Mutating a minibinder against a Fictibacillus phosphoesterase

The target is a phosphoesterase from Fictibacillus. Its site consists of an exposed strand and a neighbouring patch of helices and loops, and the binder is a 64-residue miniprotein. Structures and outcomes alike are computed, with no experiment to confirm them.

Target sequence: MKIVIISDTHMPRKAPKLPTMLLQELSEADHIIHAGDVTGMELLKSLTTFAPVTAVSGNVDEEHVKKMLPKKAQLLFDGVSIGIVHGHEGKGRTTKERAWRSFEQDVPDIIIFGHSHIPHHEIFEQTVLFNPGSPTDKRRQKQFSFGVLAIENRHAELKTIYFD

Starting binder: ERKITAENEKFTIEVFFNPDGSFELIIKFKNRKIIERLFFDEENFKDSREFLFFFFPDFKYFLQ

Co-folded model of the target and the binder:
């Protein structure tokens, strides 16, 4: 099972279309996760043409998108549990801290968050904390990025794809 | 707690309403071992139905 993980696309403002590198991975995806700051319905529509989408609202999403999307999500894929939250709200001084605390009463195997536009991959107390960065709005990062998660027989492999 | 259930050949959807006005959607994919739990802070169930109609249009008949 292949899951493509993106966040902070800020489309259409930051890019008129998805990068070719991301489109290649999306074409083979079984599921898509968007960790917030989409920001408009047209991107969500486009993503659904590739695979089922789980998305959470971010701080700068358009008002209609904010009202439609959940604030956080939990997924169970073949015995692997995944928590998804943008990370802009909640308890904690850092985005990572707020993401962690969003699931402290039901800790998943993987927590996916966004907001900072900074790719992050860390193991904390047996939980993977993962931020895919942004495929369209890299800010101060040297490269654009997104995530790919493969799940097979309860085994999960998570990686960040970097590109220019 | 109040619960609404809808089902078709591909999915089962359950909606659970909490006393504080929040609610959860649980979506189970029948032919895949996938379960989604979606958490909404706001009381307005009508807005969350837009989520379902957008991502799961097959449920329009059952959730209107």
């Amino acid at each position: 099972m292949k899951i493509v993980i993106i966040s902070d696309t800020h489309m259409p403002r930051k890019a008129p279309k998805l990068p070719t590198m991301l489109l290649q991975e999306l074409s083979e995806a079984d599921h898509i996760i968007h960790a917030g700051d989409v920001t408009g319905m047209e991107l969500l529509k486009s993503l659904t043409t590739f695979a089922p989408v789980t998305a959470v609202s971010g701080n700068v999403d358009e008002e209609h998108v904010k009202k439609m999307l959940p604030k956080k999500a939990q997924l169970l894929f073949d015995g692997v549990s995944i928590g998804i939250v943008h990370g802009h709200e909640g308890k904690g001084r850092t985005t990572k801290e707020r993401a962690w605390r969003s699931f402290e009463q039901d800790v998943p195997d993987i927590i996916i968050f966004g907001h900072s536009h900074i790719p992050h991959h860390e193991i904390f107390e047996q939980t993977v904390l993962f931020n895919p960065g942004s495929p369209t709005d890299k800010r101060r990062q040297k490269q654009f990025s997104f995530g790919v998660l493969a799940i097979e027989n309860r085994h999960a492999e998570l990686k960040t794809i970097y590109f220019d | 707690e109040r619960k609404i259930t809808a089902e078709n050949e591909k999915f089962t959807i359950e909606v659970f309403f909490n006393p504080d006005g929040s609610f959860e959607l649980i979506i189970k994919f029948k032919n895949r071992k996938i379960i989604e739990r979606l958490f909404f802070d706001e009381e307005n169930f009508k807005d969350s139905r837009e989520f379902l109609f957008f991502f799961f249009p097959d449920f329009k008949y059952f959730l209107q």

In the starting model, the binder's fourth strand pairs with the target's backbone between Lys71 and Asp78, while its helix lies over target Met68 and nearby residues. Each mutant is built on the best design so far and compared with it.

Where Leu38→Phe + Asp47→Gly is made, predicted affinity climbs, and both mutations are kept. On the fourth strand, Phe38 meets target Pro70 and Ala73 as leucine did, perhaps filling the space better. In the helix, Asp47 rested against target Lys67, whereas glycine only grazes Lys67 and Met68. This mutant alone cannot apportion the credit.

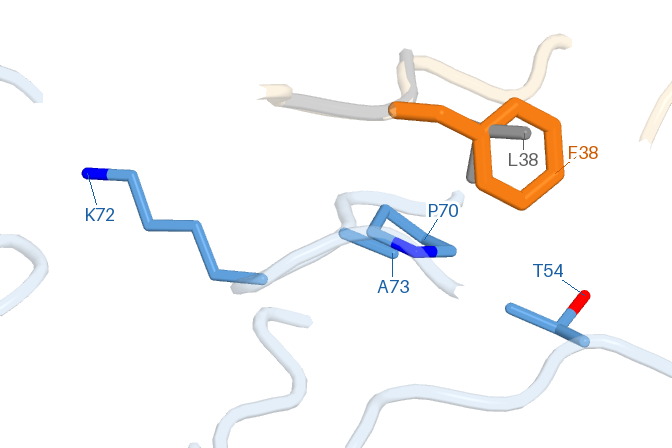
Leu38→Phe near target Pro70 and Ala73, with the old side chain gray, the new one orange and target residues blue. Only one of the repeated predictions is pictured each time, with dashes for its possible hydrogen bonds; the text goes by what most predictions agree on, which may be fewer bonds.

With Phe40→Val, the binder is predicted to rank far below the best design so far. Phe40, on the pairing strand, covered target Leu69 and Pro70, and the mutant cannot be placed reliably. Valine is presumably too short to reach that nonpolar surface.

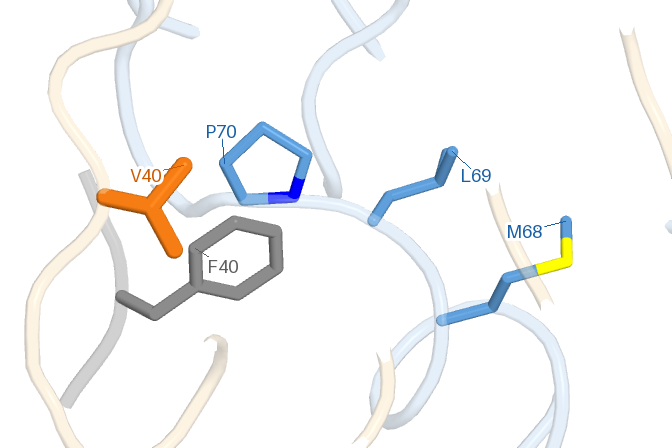
Phe40→Val beside target Met68, Leu69 and Pro70.

For the Phe29→His mutant, modelled binding improves, and His29 is carried forward. Neither side chain at this third-strand position touches the target consistently. Some contacts elsewhere disappear, including binder Glu36's hydrogen bond to target Thr54, so the contacts don't explain the gain.

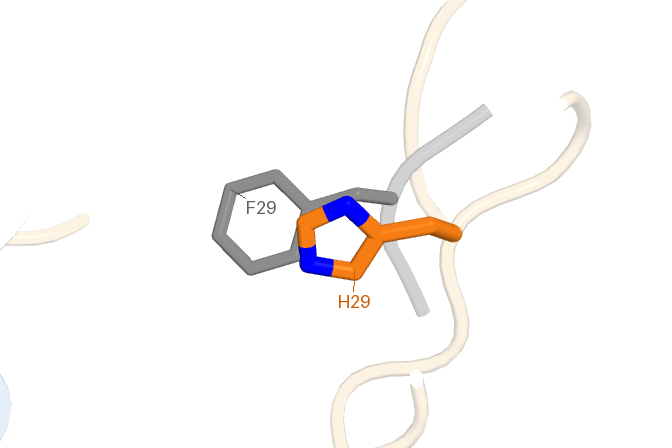
Phe29→His, with no target residue near enough to draw.

Where Phe39→His is made, computed affinity slips. Histidine keeps the strand's backbone hydrogen bonds to target Lys71 and Lys72 and still leans on Lys72, but gives up Ala73 and Gln74. Binder Arg37 also loses its side-chain links to target Gln74 and Asp106. The smaller, more polar ring seems to cover this stretch less well.

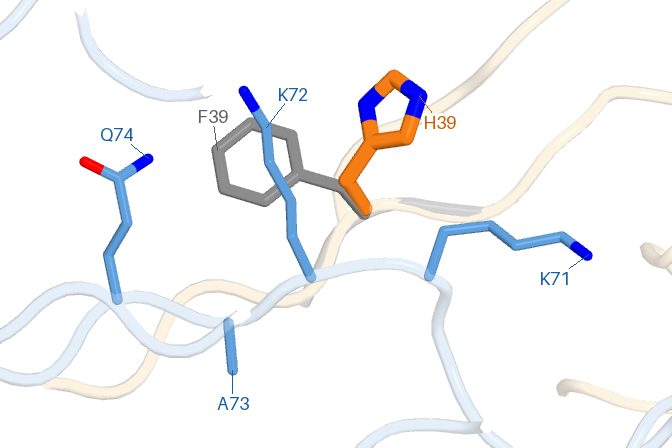
Phe39→His alongside target Lys71, Lys72, Ala73 and Gln74.

With Phe51→Asn, the binder is expected to fall far behind the best design so far. Phe51 reached from the helix onto target Met68 and Pro70, and no dependable pose emerges without it. A small amide is probably a poor partner for these nonpolar side chains.

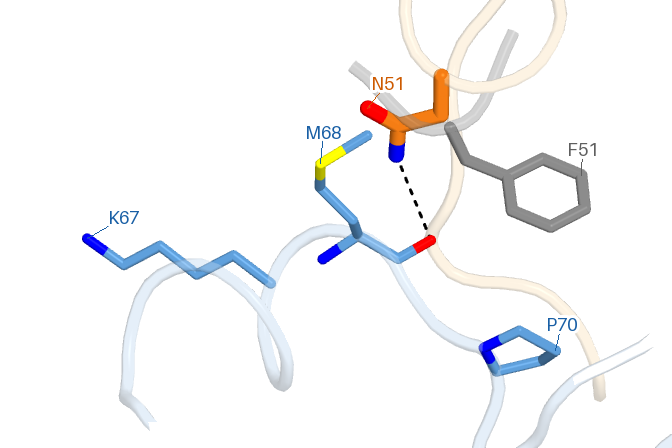
Phe51→Asn near target Lys67, Met68 and Pro70.

For the Asn44→Val mutant, predicted binding deteriorates. This helix residue hydrogen-bonded to the backbone of target Lys66 and Lys67, while valine simply rests against Lys67. The lost bonds need not be the cause, since valine's branched, nonpolar side chain may itself sit badly here.

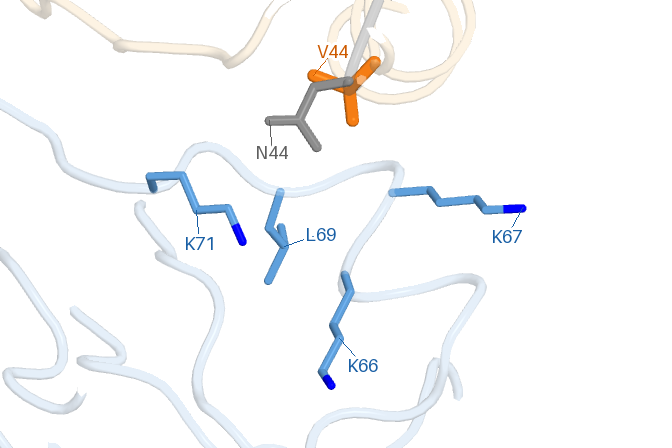
Asn44→Val beside target Lys66 and Lys67.

Where Phe39→His + Asn44→Ser is made, modelled affinity drops. His39 again loses target Ala73 and Gln74, binder Arg37 again loses its side-chain bonds, and Ser44 trades asparagine's hydrogen bonds for a glancing touch on target Lys67. The result resembles His39 alone, so serine may add little harm.

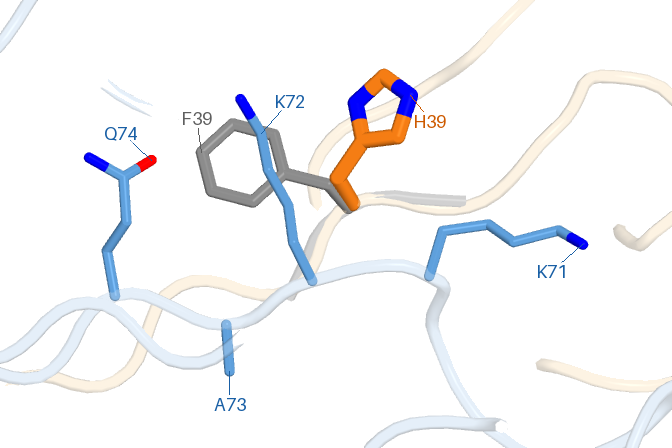
Phe39→His in the double mutant, with target Lys71 through Gln74.

With Ile35→Phe + Arg37→Leu, the prediction puts the binder far below the best design so far. Ile35 paired with and lay against target Leu76, while Arg37 paired with target Gln74, hydrogen-bonded to it and formed a salt bridge with Asp106. The mutant has no trustworthy pose. Added bulk, lost charge or both could be responsible.

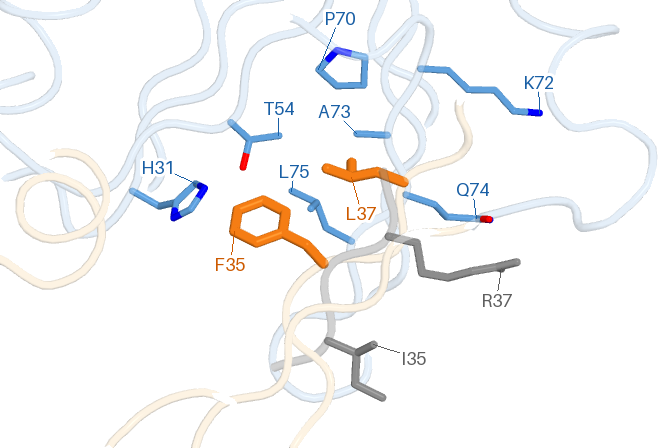
Ile35→Phe + Arg37→Leu laid onto the earlier design's pose, near target Ala73, Gln74 and Leu75.

For the Phe39→Asn mutant, computed binding deteriorates sharply. The ring that spanned target Lys72, Ala73 and Gln74 is gone, and the binder's placement becomes uncertain. Histidine cost less, which suggests that a flat ring helps here and a nonpolar one helps more.

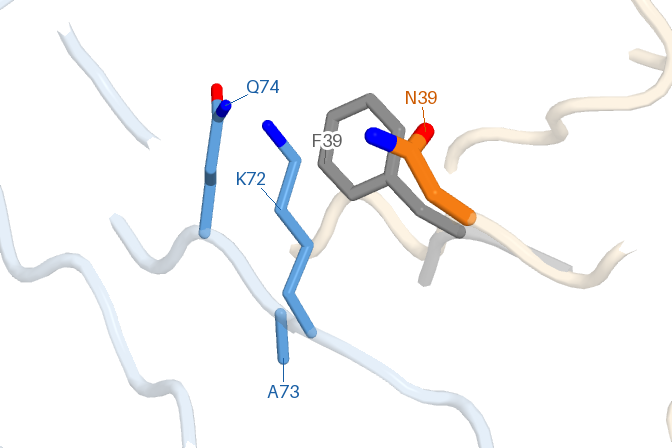
Phe39→Asn beside target Lys72, Ala73 and Gln74.

Where Lys33→Met + Gly47→Gln is made, predicted affinity slips. Loop residue 33 keeps its backbone bond to target Asp78. Gln47 engages target Lys67 more than glycine did, but binder Phe51 loses target Met68. That loss may matter, though neither mutation can be singled out.

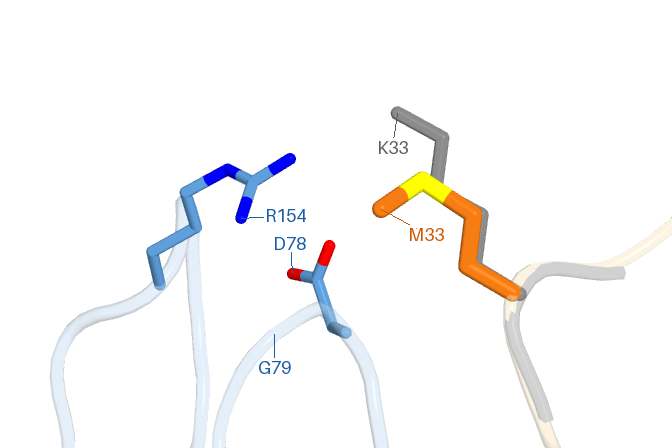
Lys33→Met near target Asp78, Gly79 and Arg154.

With Ser48→Asp + Phe51→Gln, the binder is predicted to trail the best design so far by a wide margin. In the helix, Asp48 loses serine's faint contact with target Lys67 and Met68, and Gln51 retains target Met68 but not Pro70. This echoes Phe51→Asn, although the new charge could contribute.

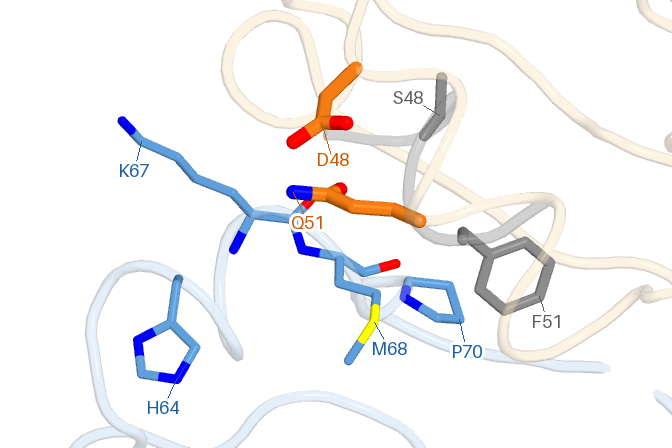
Ser48→Asp + Phe51→Gln with target His64, Lys67, Met68 and Pro70.

For the Asn44→Ser mutant, modelled binding persists about unchanged, and Asn44 stays. Serine only brushes target Lys67, dropping the bonds to the Lys66 and Lys67 backbone. Those bonds therefore look dispensable, and valine's penalty more likely came from its shape or nonpolar character.

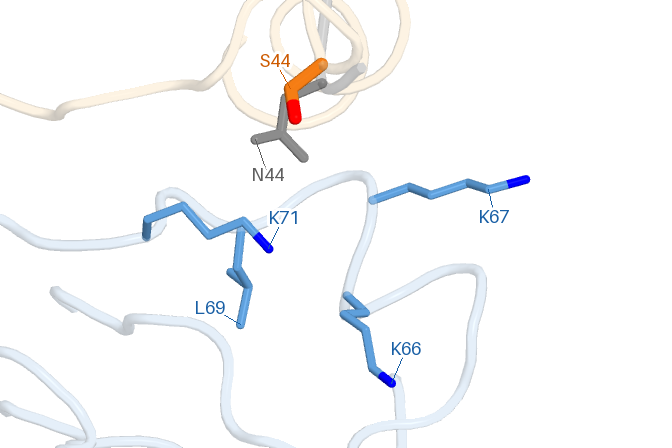
Asn44→Ser beside target Lys66 and Lys67.

Where Phe38→Leu is made, computed affinity falls steeply. The binder shifts, moving residue 38 from target Pro70 and Ala73 to Thr54 and Leu75, and the backbone pairing with target Leu76 and Asp78 breaks. This reversal isolates Phe38, whose ring appears to hold the strand in place in this background, although the starting design paired there with leucine.

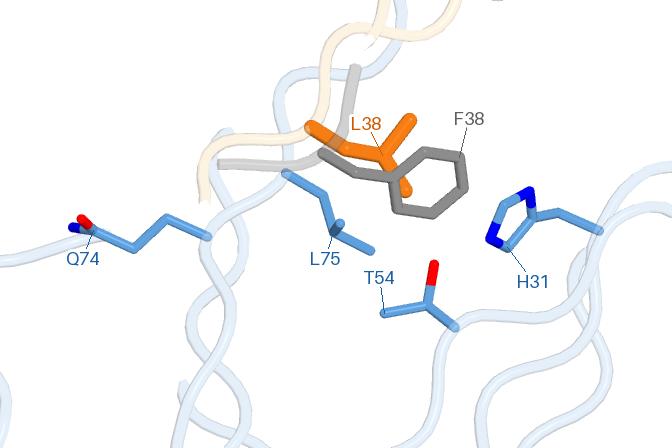
Phe38→Leu with the old binder laid onto the new pose, near target Thr54 and Leu75.

With Lys33→Asp + Ile34→Leu, the binder is predicted to rank above the best design so far, and both mutations are kept. Asp33 preserves the backbone bond to target Asp78 and now lies against it, despite their like charges. Leu34, on the strand, meets target Phe77 as isoleucine did. Binder Arg32 gains hydrogen bonds to target His31 and the Asp30 backbone, and binder Glu36 regains target Thr54, while binder Arg37 loses a bond to target Gln74. The benefit may be indirect and belongs to the pair.

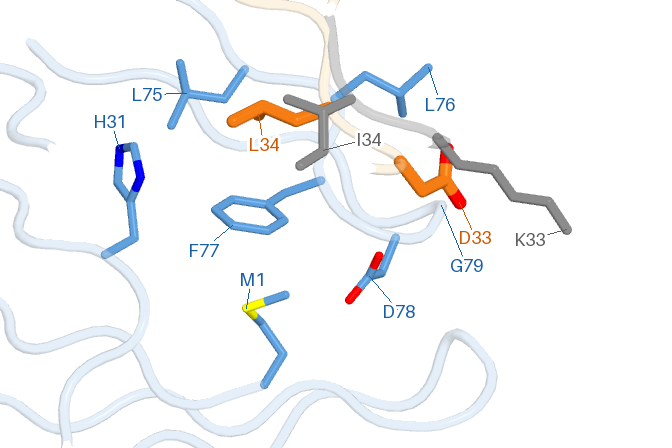
Lys33→Asp + Ile34→Leu near target His31, Phe77 and Asp78.

For the Phe51→Asn mutant of this updated design, predicted binding again deteriorates severely. Removing the ring from target Met68 and Pro70 leaves no reliable pose, so the new loop bonds apparently cannot compensate.

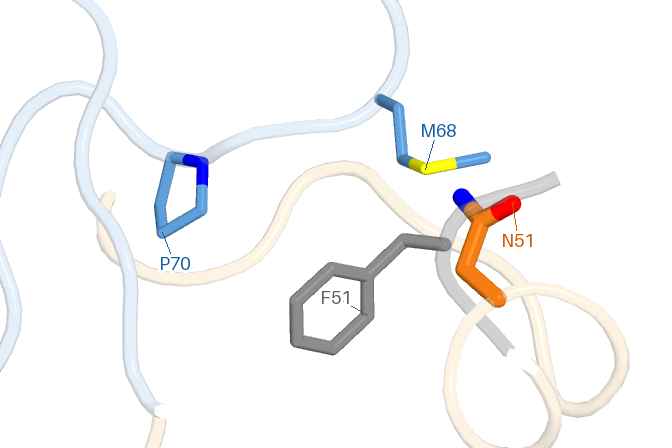
Phe51→Asn beside target Met68 and Pro70.

Where Asn44→Ser + Phe51→Asn is made, expected affinity plunges. Ser44 loses the bond to target Lys67's backbone, and Asn51 reaches target Met68 but not Pro70. Given the single mutants, position 51 is the probable cause.

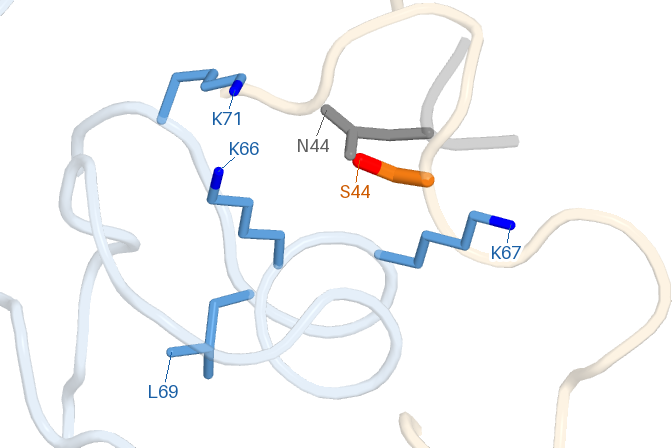
Asn44→Ser in the double mutant, near target Lys67 and Leu69.

With Asn44→Ser + Gly47→Tyr, the binder is modelled as ranking alongside the best design so far, and neither mutation is kept. Ser44 now maintains the bond to target Lys67's backbone, and Tyr47 spreads over target His64, Lys67 and Met68, where glycine made little contact. Binder Arg37 loses its salt bridge to target Asp106, possibly offsetting the added packing.

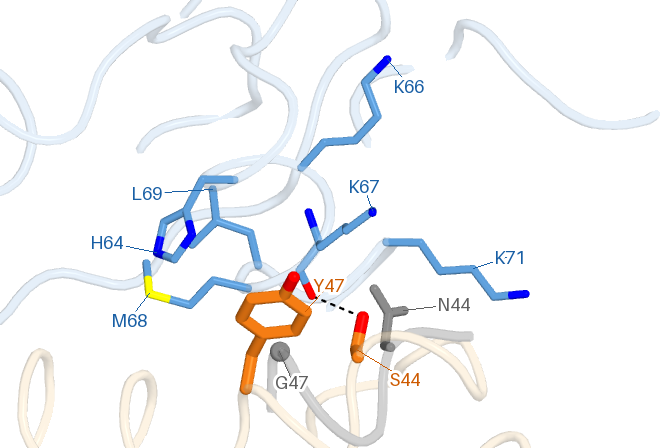
Asn44→Ser + Gly47→Tyr with target His64, Lys67 and Met68.

For the Ser48→Leu mutant, predicted binding stays about level, and Ser48 remains. Serine skimmed target Lys67 and Met68, and leucine finds no lasting contact. Binder Asn44 adds bonds to the backbone of target Lys66 and Leu69, without evident benefit.

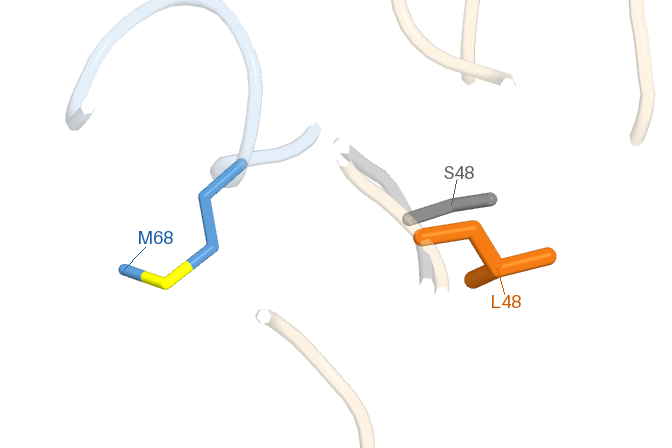
Ser48→Leu near target Met68.

The best design overall carries Phe29→His + Lys33→Asp + Ile34→Leu + Leu38→Phe + Asp47→Gly. It is predicted to bind far better than the starting design, with a confidently modelled interface.

Final binder: ERKITAENEKFTIEVFFNPDGSFELIIKHKNRDLIERFFFDEENFKGSREFLFFFFPDFKYFLQ

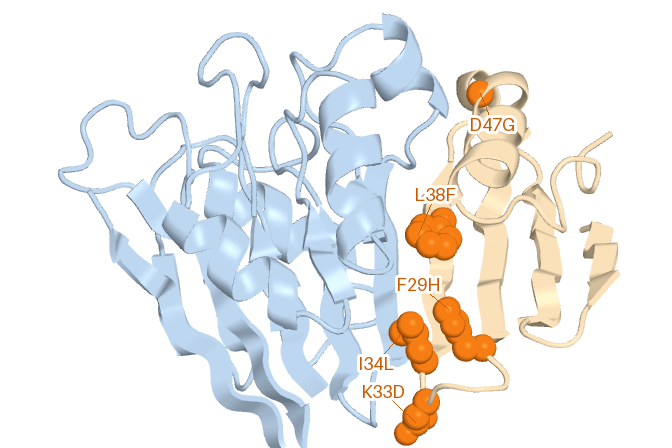
The final complex, with the target pale blue, the binder pale orange and side chains that differ from the start as orange spheres.

The predictions favor a binder strand paired along target Lys71 to Asp78, with aromatic side chains gathered around target Pro70. Binder Phe38 covers target Pro70 and Ala73, Phe39 covers Lys72 and Ala73, Phe40 covers Leu69 and Pro70, and the helix's Phe51 covers Met68 and Pro70. Binder Phe54 and Phe55 extend the nonpolar contact, though neither is tested. The predictions also favor keeping binder Ile35 with Arg37 and Asp33 with Leu34, each judged only as a pair, and His29 away from the interface.

Binder position 44 accepts asparagine or serine, both small and polar, while extra bulk at 47 or 48 brings no computed gain in the mutants tried. The changes to avoid are valine at 44 and, above all, smaller or more polar replacements for the phenylalanines at 38, 39, 40 and 51.